Interface substitutions in an antibody Fv designed against a FaeA/PapI family regulator

A phenylalanine near the N terminus is the most distinctive residue of the site on this target, a FaeA/PapI family transcriptional regulator from Enterobacteriaceae. Both chains of the starting antibody Fv meet its ring, and the site continues across a largely hydrophobic helical surface to a group of acidic residues. All structures and effects on binding come from computation, and none has been measured.

Target sequence: MTSLFNMIDANRDNLSNSSGSILQGKMHTVLMVVCGAGEEGLTTREIAELSDMSVYAARNWLLKLEEEGHIYKSSRPRNTTWHVILR

Starting design: VH: QVQLVESGPALVKPTQTLTLTCSFSGFSLSTRGMSLSWIRQPPGKALEWLALISYNDEKDYSSSLKTRLTISKDTSKSQVVLTMTNMDPVDTATYYCARSLRFKYYNLEIILLWGRGTLVTVSS VL: QPVLTQPPSASGTPGQRVTISCSGSSSNIGRHAVSWYQQVPGTAPKLLIYGNSYRSSGVPDRFSGSKSATSASLAISGLQSEDEADYYCAAYDYSLSDAEVFGGGTKLTVL

Backbone model:
């Protein structure tokens, strides 16, 4: 079983080459929550609640993490879920 | 905003059963990954983890205290209850409830937000 | 007795770097991530570091964490008077099946 923080570290290493220290604080907390969700993923609302932030703030962090290639969203129609991109 | 408030403070006599209620708001304990923990701290001493209860009603107890502890939740009331039997003066402590993230596959709990704590004194 | 061992005290003067150690075993720190909590006297603990080295939201970058083998370390650079507090390491212990075991705590005094 891959360690949660090994998975997070792999994503951080990719970003640190392009973004420096951007994966700190709230953005990193959101990534940690997504990585910890496993194969089932989590909805934006679930991530917001787990991360102690508004749904709008969580969505902004998730979109940035997706843009930077760390996570992807499911194509499912009713409940969009977020998943870590495995490397 | 997330808030957690422990019941009390309490004064109990040796051998009595302690019941503590954590009333929380700003999150649902039904959300996947959500859990709530109890931690205590005797005056001037270290933190000691007691128990947790997860969104799916899974429960974990301190190995040293498990025969004395029961944790339960009532999600409709946004409450978690800890019961500790056979109290003794060494159990005098501040008791905290705390909201945590539980990542079961990784055997990991991260305690993100602590309540203010409640003093429980066990004295004859 | 705490499962994780910390020095009971540490001290430094403003501007200095202080390191607080946390010694465990293969059943806890050796296999599982370390968290660090700060407790200012008279207040509830707050999360400083999770996942060995990641700072919680709002924690200044002068706080850093690391882990090697079965030991962890919290470093505070640029020491400030408000850093005077108790510091606790924590980790899962699989042999006890305890979701958290705490260190005994380190009282940091800023001289």
């Amino acid at each position: 079983m891959t360690s949660l923080f090994n998975m997070i570290d792999a994503n951080r290493d990719n970003l640190s080459n392009s973004s420096g220290s951007i994966l700190q604080g709230k953005m990193h907390t959101v990534l940690m929550v997504v990585c910890g969700a496993g194969e089932e993923g989590l909805t934006t609302r679930e991530i917001a609640e787990l991360s102690d932030m508004s749904v709008y703030a969580a969505r902004n962090w998730l979109l940035k993490l997706e843009e930077e290639g760390h996570i992807y969203k499911s194509s499912r129609p009713r409940n969009t879920t977020w998943h870590v991109i495995l490397r | 905003q997330v808030q957690l408030v422990e019941s009390g403070p309490a004064l109990v006599k040796p051998t009595q059963t302690l019941t503590l209620t954590c009333s929380f708001s700003g999150f649902s304990l039904s959300t996947r990954g959500m859990s709530l923990s109890w931690i205590r701290q005797p005056p001037g001493k270290a933190l000691e983890w007691l128990a947790l209860i997860s969104y799916n009603d899974e429960k974990d107890y301190s190995s040293s205290l498990k025969t004395r502890l029961t944790i339960s939740k009532d999600t409709s009331k946004s409450q978690v209850v800890l019961t500790m039997t056979n109290m003794d003066p060494v159990d005098t402590a501040t008791y905290y409830c705390a909201r945590s993230l539980r990542f079961k596959y990784y055997n990991l709990e991260i305690i993100l937000l602590w309540g203010r704590g409640t003093l429980v004194t066990v004295s004859s | 007795q705490p499962v994780l061992t910390q020095p009971p005290s540490a001290s430094g003067t403003p501007g200095q770097r202080v390191t607080i150690s946390c010694s465990g075993s293969s059943s806890n720190i050796g296999r599982h991530a370390v968290s660090w909590y700060q407790q200012v006297p008279g207040t509830a603990p707050k999360l400083l570091i999770y996942g060995n080295s990641y700072r919680s939201s709002g924690v200044p970058d002068r706080f850093s964490g690391s882990k090697s083998a079965t030991s962890a370390s919290l470093a505070i650079s640029g020491l400030q008077s408000e850093d005077e507090a108790d510091y606790y390491c924590a980790a899962y212990d699989y042999s006890l099946s305890d979701a958290e075991v705490f260190g005994g705590g380190t009282k940091l005094t800023v001289l």

Binder residues are marked VH or VL, and unmarked residues belong to the target. Numbering is sequential along each chain. Each variant is made from, and compared with, the current lead, which is initially the starting design.

1. VL Tyr50 to His is combined with VL Tyr54 to Gly. Both tyrosines lie against Phe5 and His28; the first hydrogen-bonds to His28 and the second to Asp9. The predicted outcome, relative to the current lead, is a loss. The variant cannot be placed reliably on the target. Reduced aromatic cover of Phe5 is a plausible cause, though the two effects are not separable.

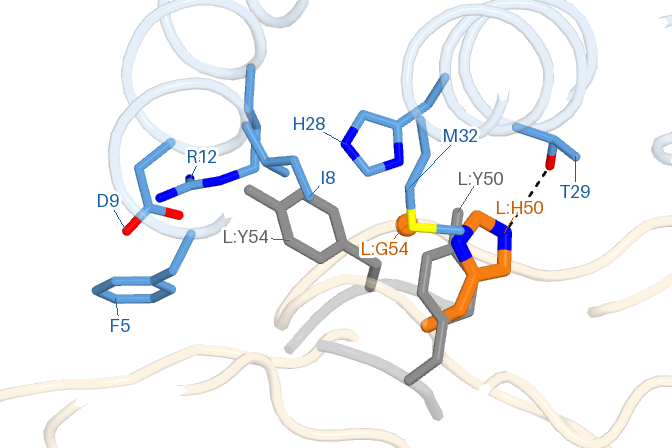
VL Tyr50 to His and VL Tyr54 to Gly near Phe5, Asp9 and His28, with old side chains gray, new ones orange and target residues blue. In every panel, a dashed line is a polar contact in that particular model; only those that persist from model to model count as bonds in the text.

2. VL Tyr54 to Thr replaces a ring that contacts Phe5, Ile8, Arg12 and His28 and presents its hydroxyl to Asp9. Introducing it greatly lowers predicted affinity, and no dependable pose emerges. Threonine has a hydroxyl too, but is probably too short to span these residues.

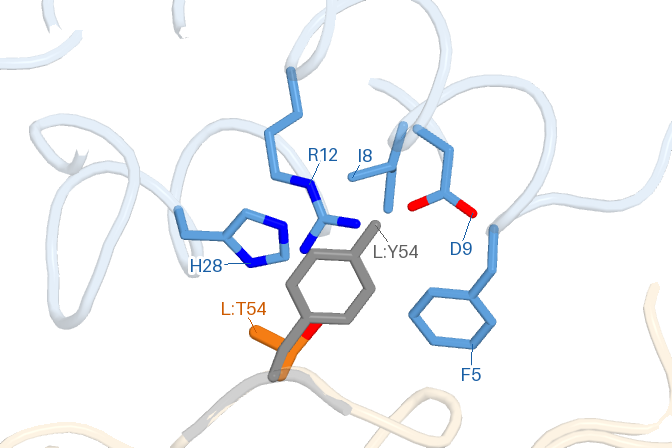
VL Tyr54 to Thr, overlaid on the lead's pose, near Phe5, Asp9 and His28.

3. VH Thr31 to Asp alters a CDR-H1 residue that rests on Glu46 and hydrogen-bonds to Glu49. The computed consequence is much weaker binding. The geometry is uncertain, but a carboxylate placed beside two glutamates would likely be repelled.

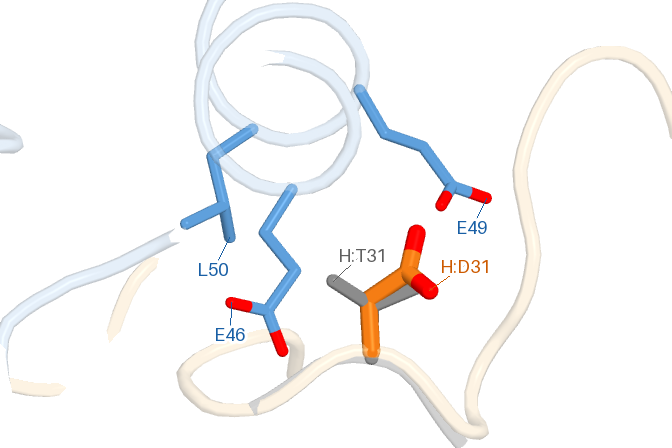
VH Thr31 to Asp, overlaid on the lead's pose, beside Glu46 and Glu49.

4. VH Arg99 to Ile is paired with VH Phe103 to Val, both in CDR-H3. The arginine forms a salt bridge with Asp52, and the phenylalanine sits among Leu4, Met32, Val33 and Gly36. The substitutions sharply reduce modelled affinity and leave the binding mode unresolved. Removing the charge, shrinking the hydrophobic side chain, or both could be responsible.

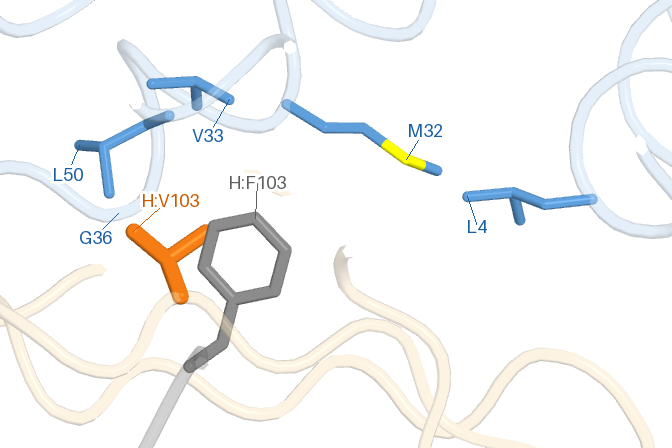
VH Phe103 to Val among Leu4, Met32, Val33 and Gly36.

5. VH Gly33 to Leu adds a side chain where CDR-H1 only grazes Leu50. In predicted binding, the variant is greatly improved, and it becomes the current lead. The leucine contacts Gly36, Ala37 and Leu50, probably filling space left open by the two small helical residues. This nonpolar packing appears to outweigh the loss of a salt bridge between VH Arg32 and Glu46.

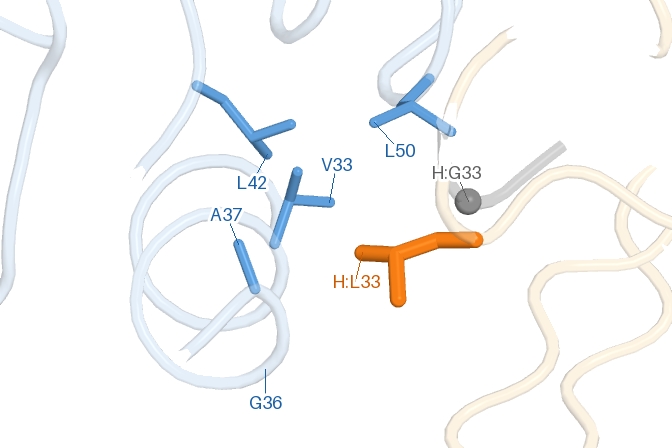
VH Gly33 to Leu beside Gly36, Ala37 and Leu50.

6. VH Tyr106 to Leu changes a CDR-H3 residue lying against Ser3 and Leu4. Compared with the current lead, the predicted outcome is a large loss. Leucine retains only Leu4, and VL Tyr50 loses its packing against His28. The VH Arg32 salt bridge to Glu46 returns and VL Tyr54 gains contacts, evidently without compensating. The broader tyrosine may cover the target's N-terminal segment better.

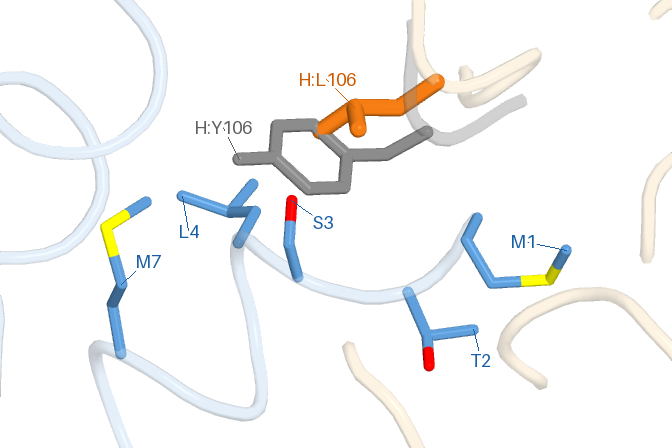
VH Tyr106 to Leu near Ser3, Leu4 and Met7.

7. VH Leu101 to Arg is made together with VL Arg31 to Leu. VH Leu101 touches Leu50, whereas VL Arg31 has no persistent partner on the target. Introducing the pair lowers predicted affinity. The new arginine reaches Met32, hydrogen-bonds to the Leu50 backbone and forms a salt bridge with Asp52, while VL Leu31 stays unengaged. These added contacts do not explain the decline; the cost of partly burying a charge, or an indirect effect of the VL substitution, might.

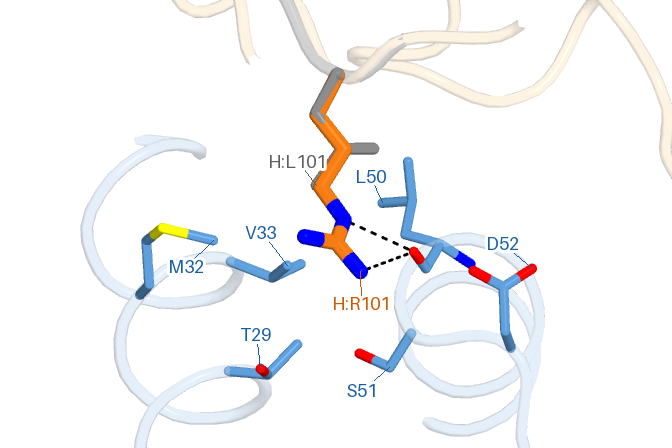
VH Leu101 to Arg near Met32, Leu50 and Asp52.

8. VH Arg99 to Val and VH Tyr106 to Ile replace, respectively, the salt-bridge partner of Asp52 and the ring on Ser3 and Leu4. The expected consequence is severely weakened binding, with no well-defined complex. The result is consistent with variants 4 and 6, which also put aliphatic residues at these positions, but cannot be assigned to either substitution.

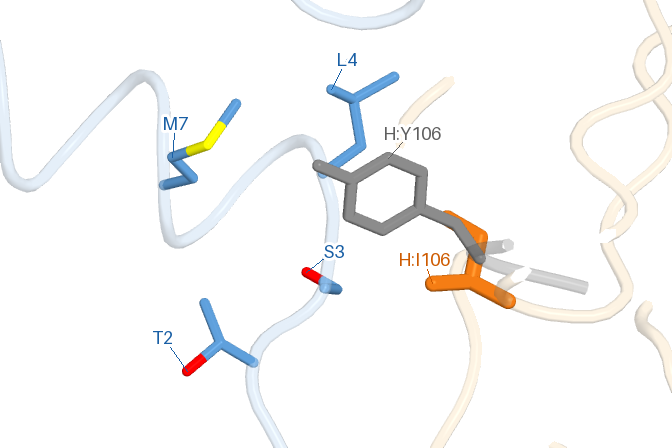
VH Tyr106 to Ile, overlaid on the lead's pose, near Ser3 and Leu4.

9. VH Met34 to Val accompanies VH Leu101 to Phe. Both original residues contact Leu50, and the methionine also meets Glu49. The substitutions strongly reduce computed affinity. The phenylalanine spreads over Thr29, Met32, Val33 and Leu50, whereas the valine loses Glu49 and scarcely reaches Leu50. The lost methionine packing may dominate, or the larger ring may crowd the interface.

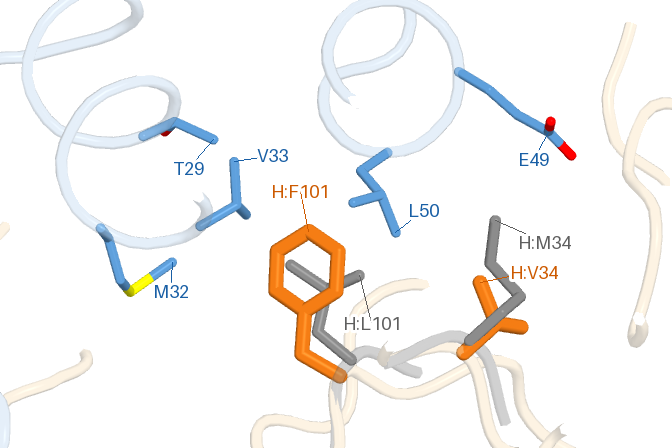
VH Leu101 to Phe and VH Met34 to Val with Thr29, Met32, Val33, Glu49 and Leu50.

10. VH Thr31 to Arg is combined with VH Leu101 to Arg. In the current lead both residues touch Leu50, and the threonine also contacts Glu46 and hydrogen-bonds to Glu49. In modelled binding, the variant is badly impaired, and its placement is unreliable. Although positive charge complements the nearby acids, two long arginines may fit poorly around the nonpolar Leu50.

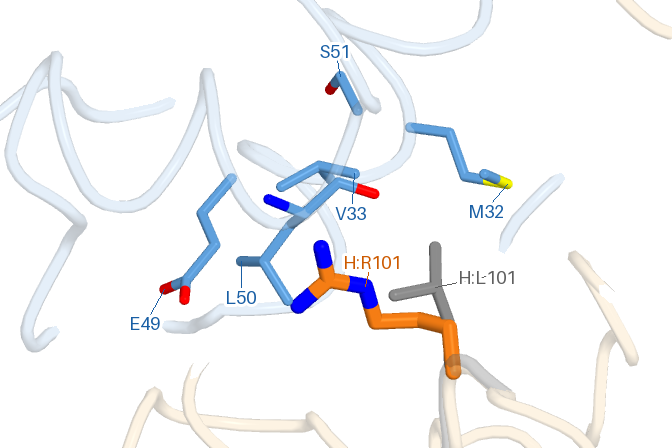
VH Leu101 to Arg, overlaid on the lead's pose, near Met32, Glu49 and Leu50.

11. VL Tyr54 to Leu exchanges a residue that now lies on Phe5 and His28 and hydrogen-bonds to Asp9. The predicted outcome against the current lead is a large loss, and the pose is undetermined. Leucine offers neither a ring nor a polar tip, which suggests that hydrophobicity alone is insufficient here.

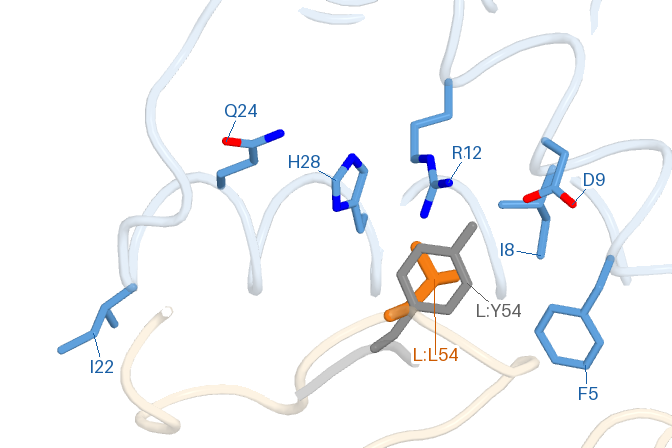
VL Tyr54 to Leu near Phe5, Asp9 and His28.

12. VL Tyr54 to Leu recurs with VL Arg55 to Asn. The tyrosine engages Phe5, Asp9 and His28, and the arginine's backbone hydrogen-bonds to Gln24. Introducing both greatly lowers expected affinity. The leucine contacts Phe5 and Arg12 but has no bond to Asp9, the asparagine only brushes Gly25, and VL Tyr50 disengages from His28. Given variant 11, the leucine alone could account for the loss.

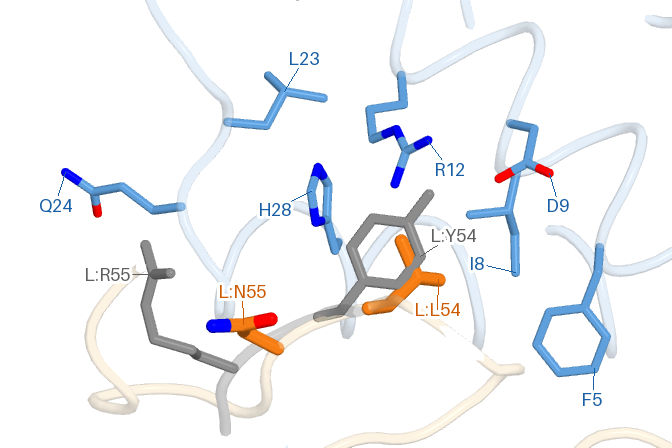
VL Tyr54 to Leu and VL Arg55 to Asn near Phe5, Arg12, Gln24 and His28.

13. VH Tyr105 to Gln is paired with VH Leu112 to Phe in CDR-H3. The tyrosine makes no lasting target contact, and the leucine is only marginally within reach of Leu50 and Asp52. The predicted consequence is strengthened binding, and both substitutions join VH Leu33 in the current lead. The phenylalanine settles against Thr29 and Met32, while the glutamine has no steady partner. The added packing is the likelier cause, although neither substitution is tested alone.

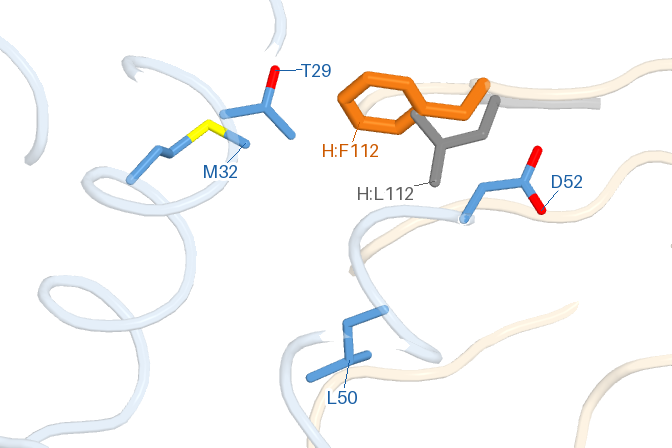
VH Leu112 to Phe with Thr29, Met32, Leu50 and Asp52.

14. VH Arg99 to Ser shortens a side chain that, in the new lead, only skirts Glu49, Leu50 and Asp52. The substitution sharply reduces predicted affinity, and no convincing pose is found. Such light contacts do not explain the size of the effect. Arginine may offset the acidic patch from a distance or support the shape of CDR-H3, and either role would fit variants 4 and 8.

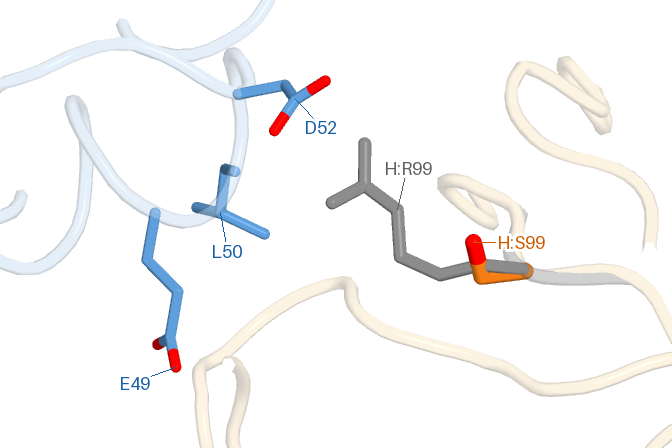
VH Arg99 to Ser, overlaid on the lead's pose, near Glu49, Leu50 and Asp52.

15. VH Leu33 to Ile moves the branch point of a side chain resting on Ala37 and Leu50. In computed binding, the variant is essentially unchanged, and the current lead keeps leucine. Isoleucine meets the same residues, and VH Gln105 gains a hydrogen bond to the Gly36 backbone. The position apparently accepts either shape at this nonpolar volume.

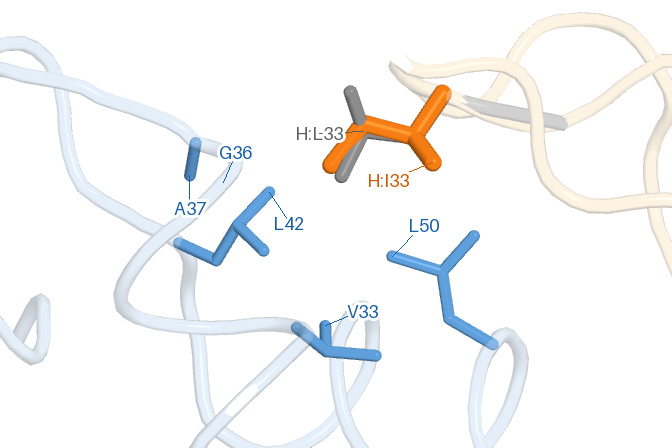
VH Leu33 to Ile beside Gly36, Ala37 and Leu50.

16. VL Tyr50 to Met replaces a framework residue that contacts Phe5, His28 and Met32 and hydrogen-bonds to His28 and Thr29. The modelled outcome, relative to the current lead, is a loss. Methionine touches Thr29 and Met32 but gives up Phe5, His28 and the hydrogen bonds, and the VL Arg55 backbone loses its bonds to Gln24 and Gly25. Some packing is gained elsewhere, yet the ring and hydroxyl together seem to suit this partly polar surface better.

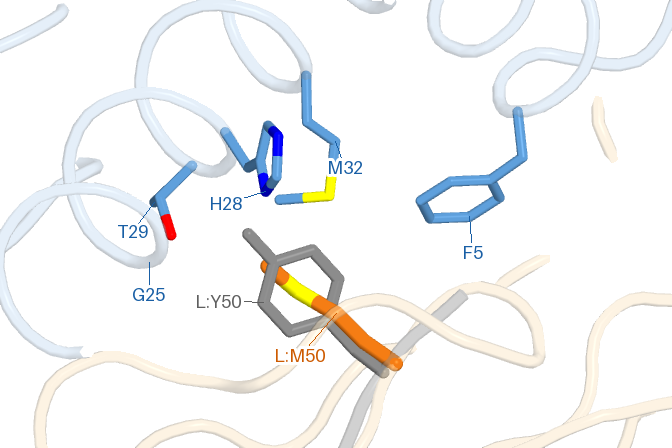
VL Tyr50 to Met among Phe5, His28, Thr29 and Met32.

17. VH Leu108 to Phe enlarges a CDR-H3 residue that leans on Phe5. Introducing it lowers predicted affinity. The ring finds no partner beyond Phe5. Although VH Arg99 gains contact with Asp52, VH Leu33 leaves Ala37 and VL loses hydrogen bonds to the Gly25 and Thr29 backbones. The extra bulk may shift the Fv on the target.

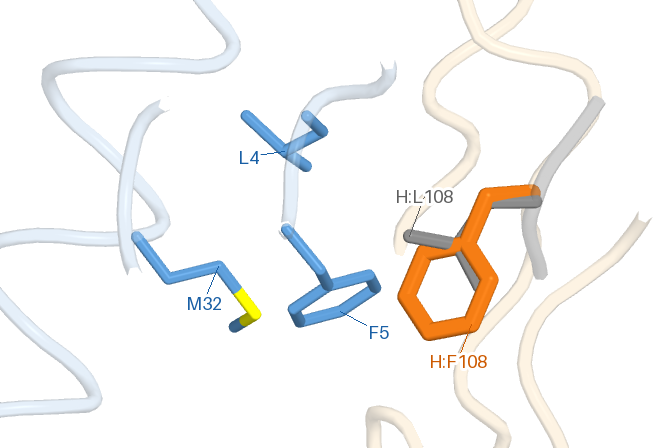
VH Leu108 to Phe near Leu4, Phe5 and Met32.

18. VH Leu33 to Gly is combined with VL Tyr54 to His. The leucine contacts Ala37 and Leu50, and the tyrosine engages Phe5, Asp9 and His28. The computed consequence is greatly weakened binding. Glycine hardly reaches Leu50, and neighbouring VH Arg32 loses its bond to the Ala37 backbone. Histidine keeps Phe5 and the Asp9 hydrogen bond but loses His28. Reversing variant 5 probably explains much of the decline, leaving the histidine's share unknown.

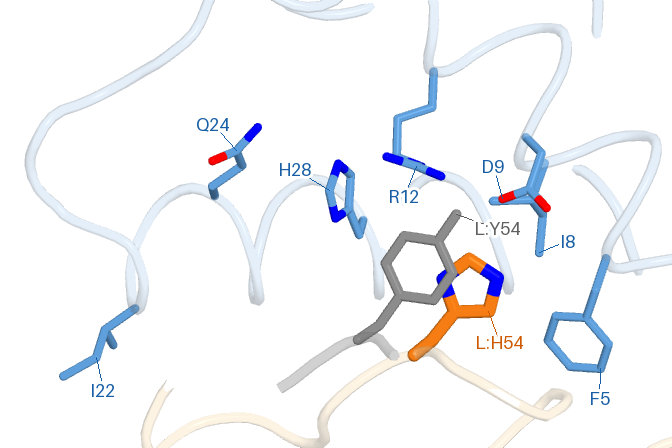
VL Tyr54 to His near Phe5, Asp9 and His28.

The best design overall is variant 13, carrying VH Gly33 to Leu, VH Tyr105 to Gln and VH Leu112 to Phe. It is predicted to bind far better than the starting design, and its interface is modelled with moderate confidence.

Final design: VH: QVQLVESGPALVKPTQTLTLTCSFSGFSLSTRLMSLSWIRQPPGKALEWLALISYNDEKDYSSSLKTRLTISKDTSKSQVVLTMTNMDPVDTATYYCARSLRFKQYNLEIIFLWGRGTLVTVSS VL: QPVLTQPPSASGTPGQRVTISCSGSSSNIGRHAVSWYQQVPGTAPKLLIYGNSYRSSGVPDRFSGSKSATSASLAISGLQSEDEADYYCAAYDYSLSDAEVFGGGTKLTVL

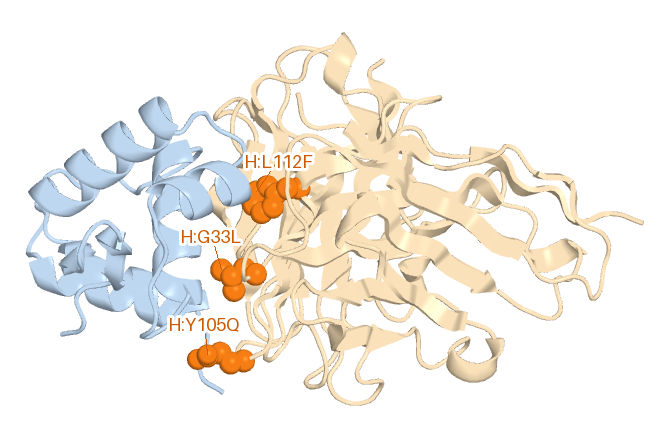
The final complex, with the target pale blue, the binder pale orange and side chains that differ from the start as orange spheres.

Around Phe5, the predictions favor aromatic side chains that also form hydrogen bonds: tyrosine at VL 50, facing His28 and Thr29, and at VL 54, facing Asp9. Nearby, they prefer tyrosine to leucine at VH 106 and leucine to phenylalanine at VH 108. Across the hydrophobic centre, they favor filling unused space, with leucine or isoleucine at VH 33 and probably phenylalanine at VH 112. VH Met34, VH Leu101 and VH Phe103 complete this surface and appear worth keeping, though they are changed only in paired substitutions. At the acidic edge, the preferred arrangement retains the small, neutral VH Thr31 and the positive VH Arg99, with the untested VH Arg32 pairing with Glu40.

The predictions argue against a negative charge beside Glu46 and Glu49, against small or aliphatic replacements for the contacting tyrosines and, more tentatively, against enlarging or charging leucines that already pack well. An added salt bridge is not by itself a sign of improvement, since the one between VH Arg32 and Glu46 returns only in variants predicted to bind more weakly than their lead.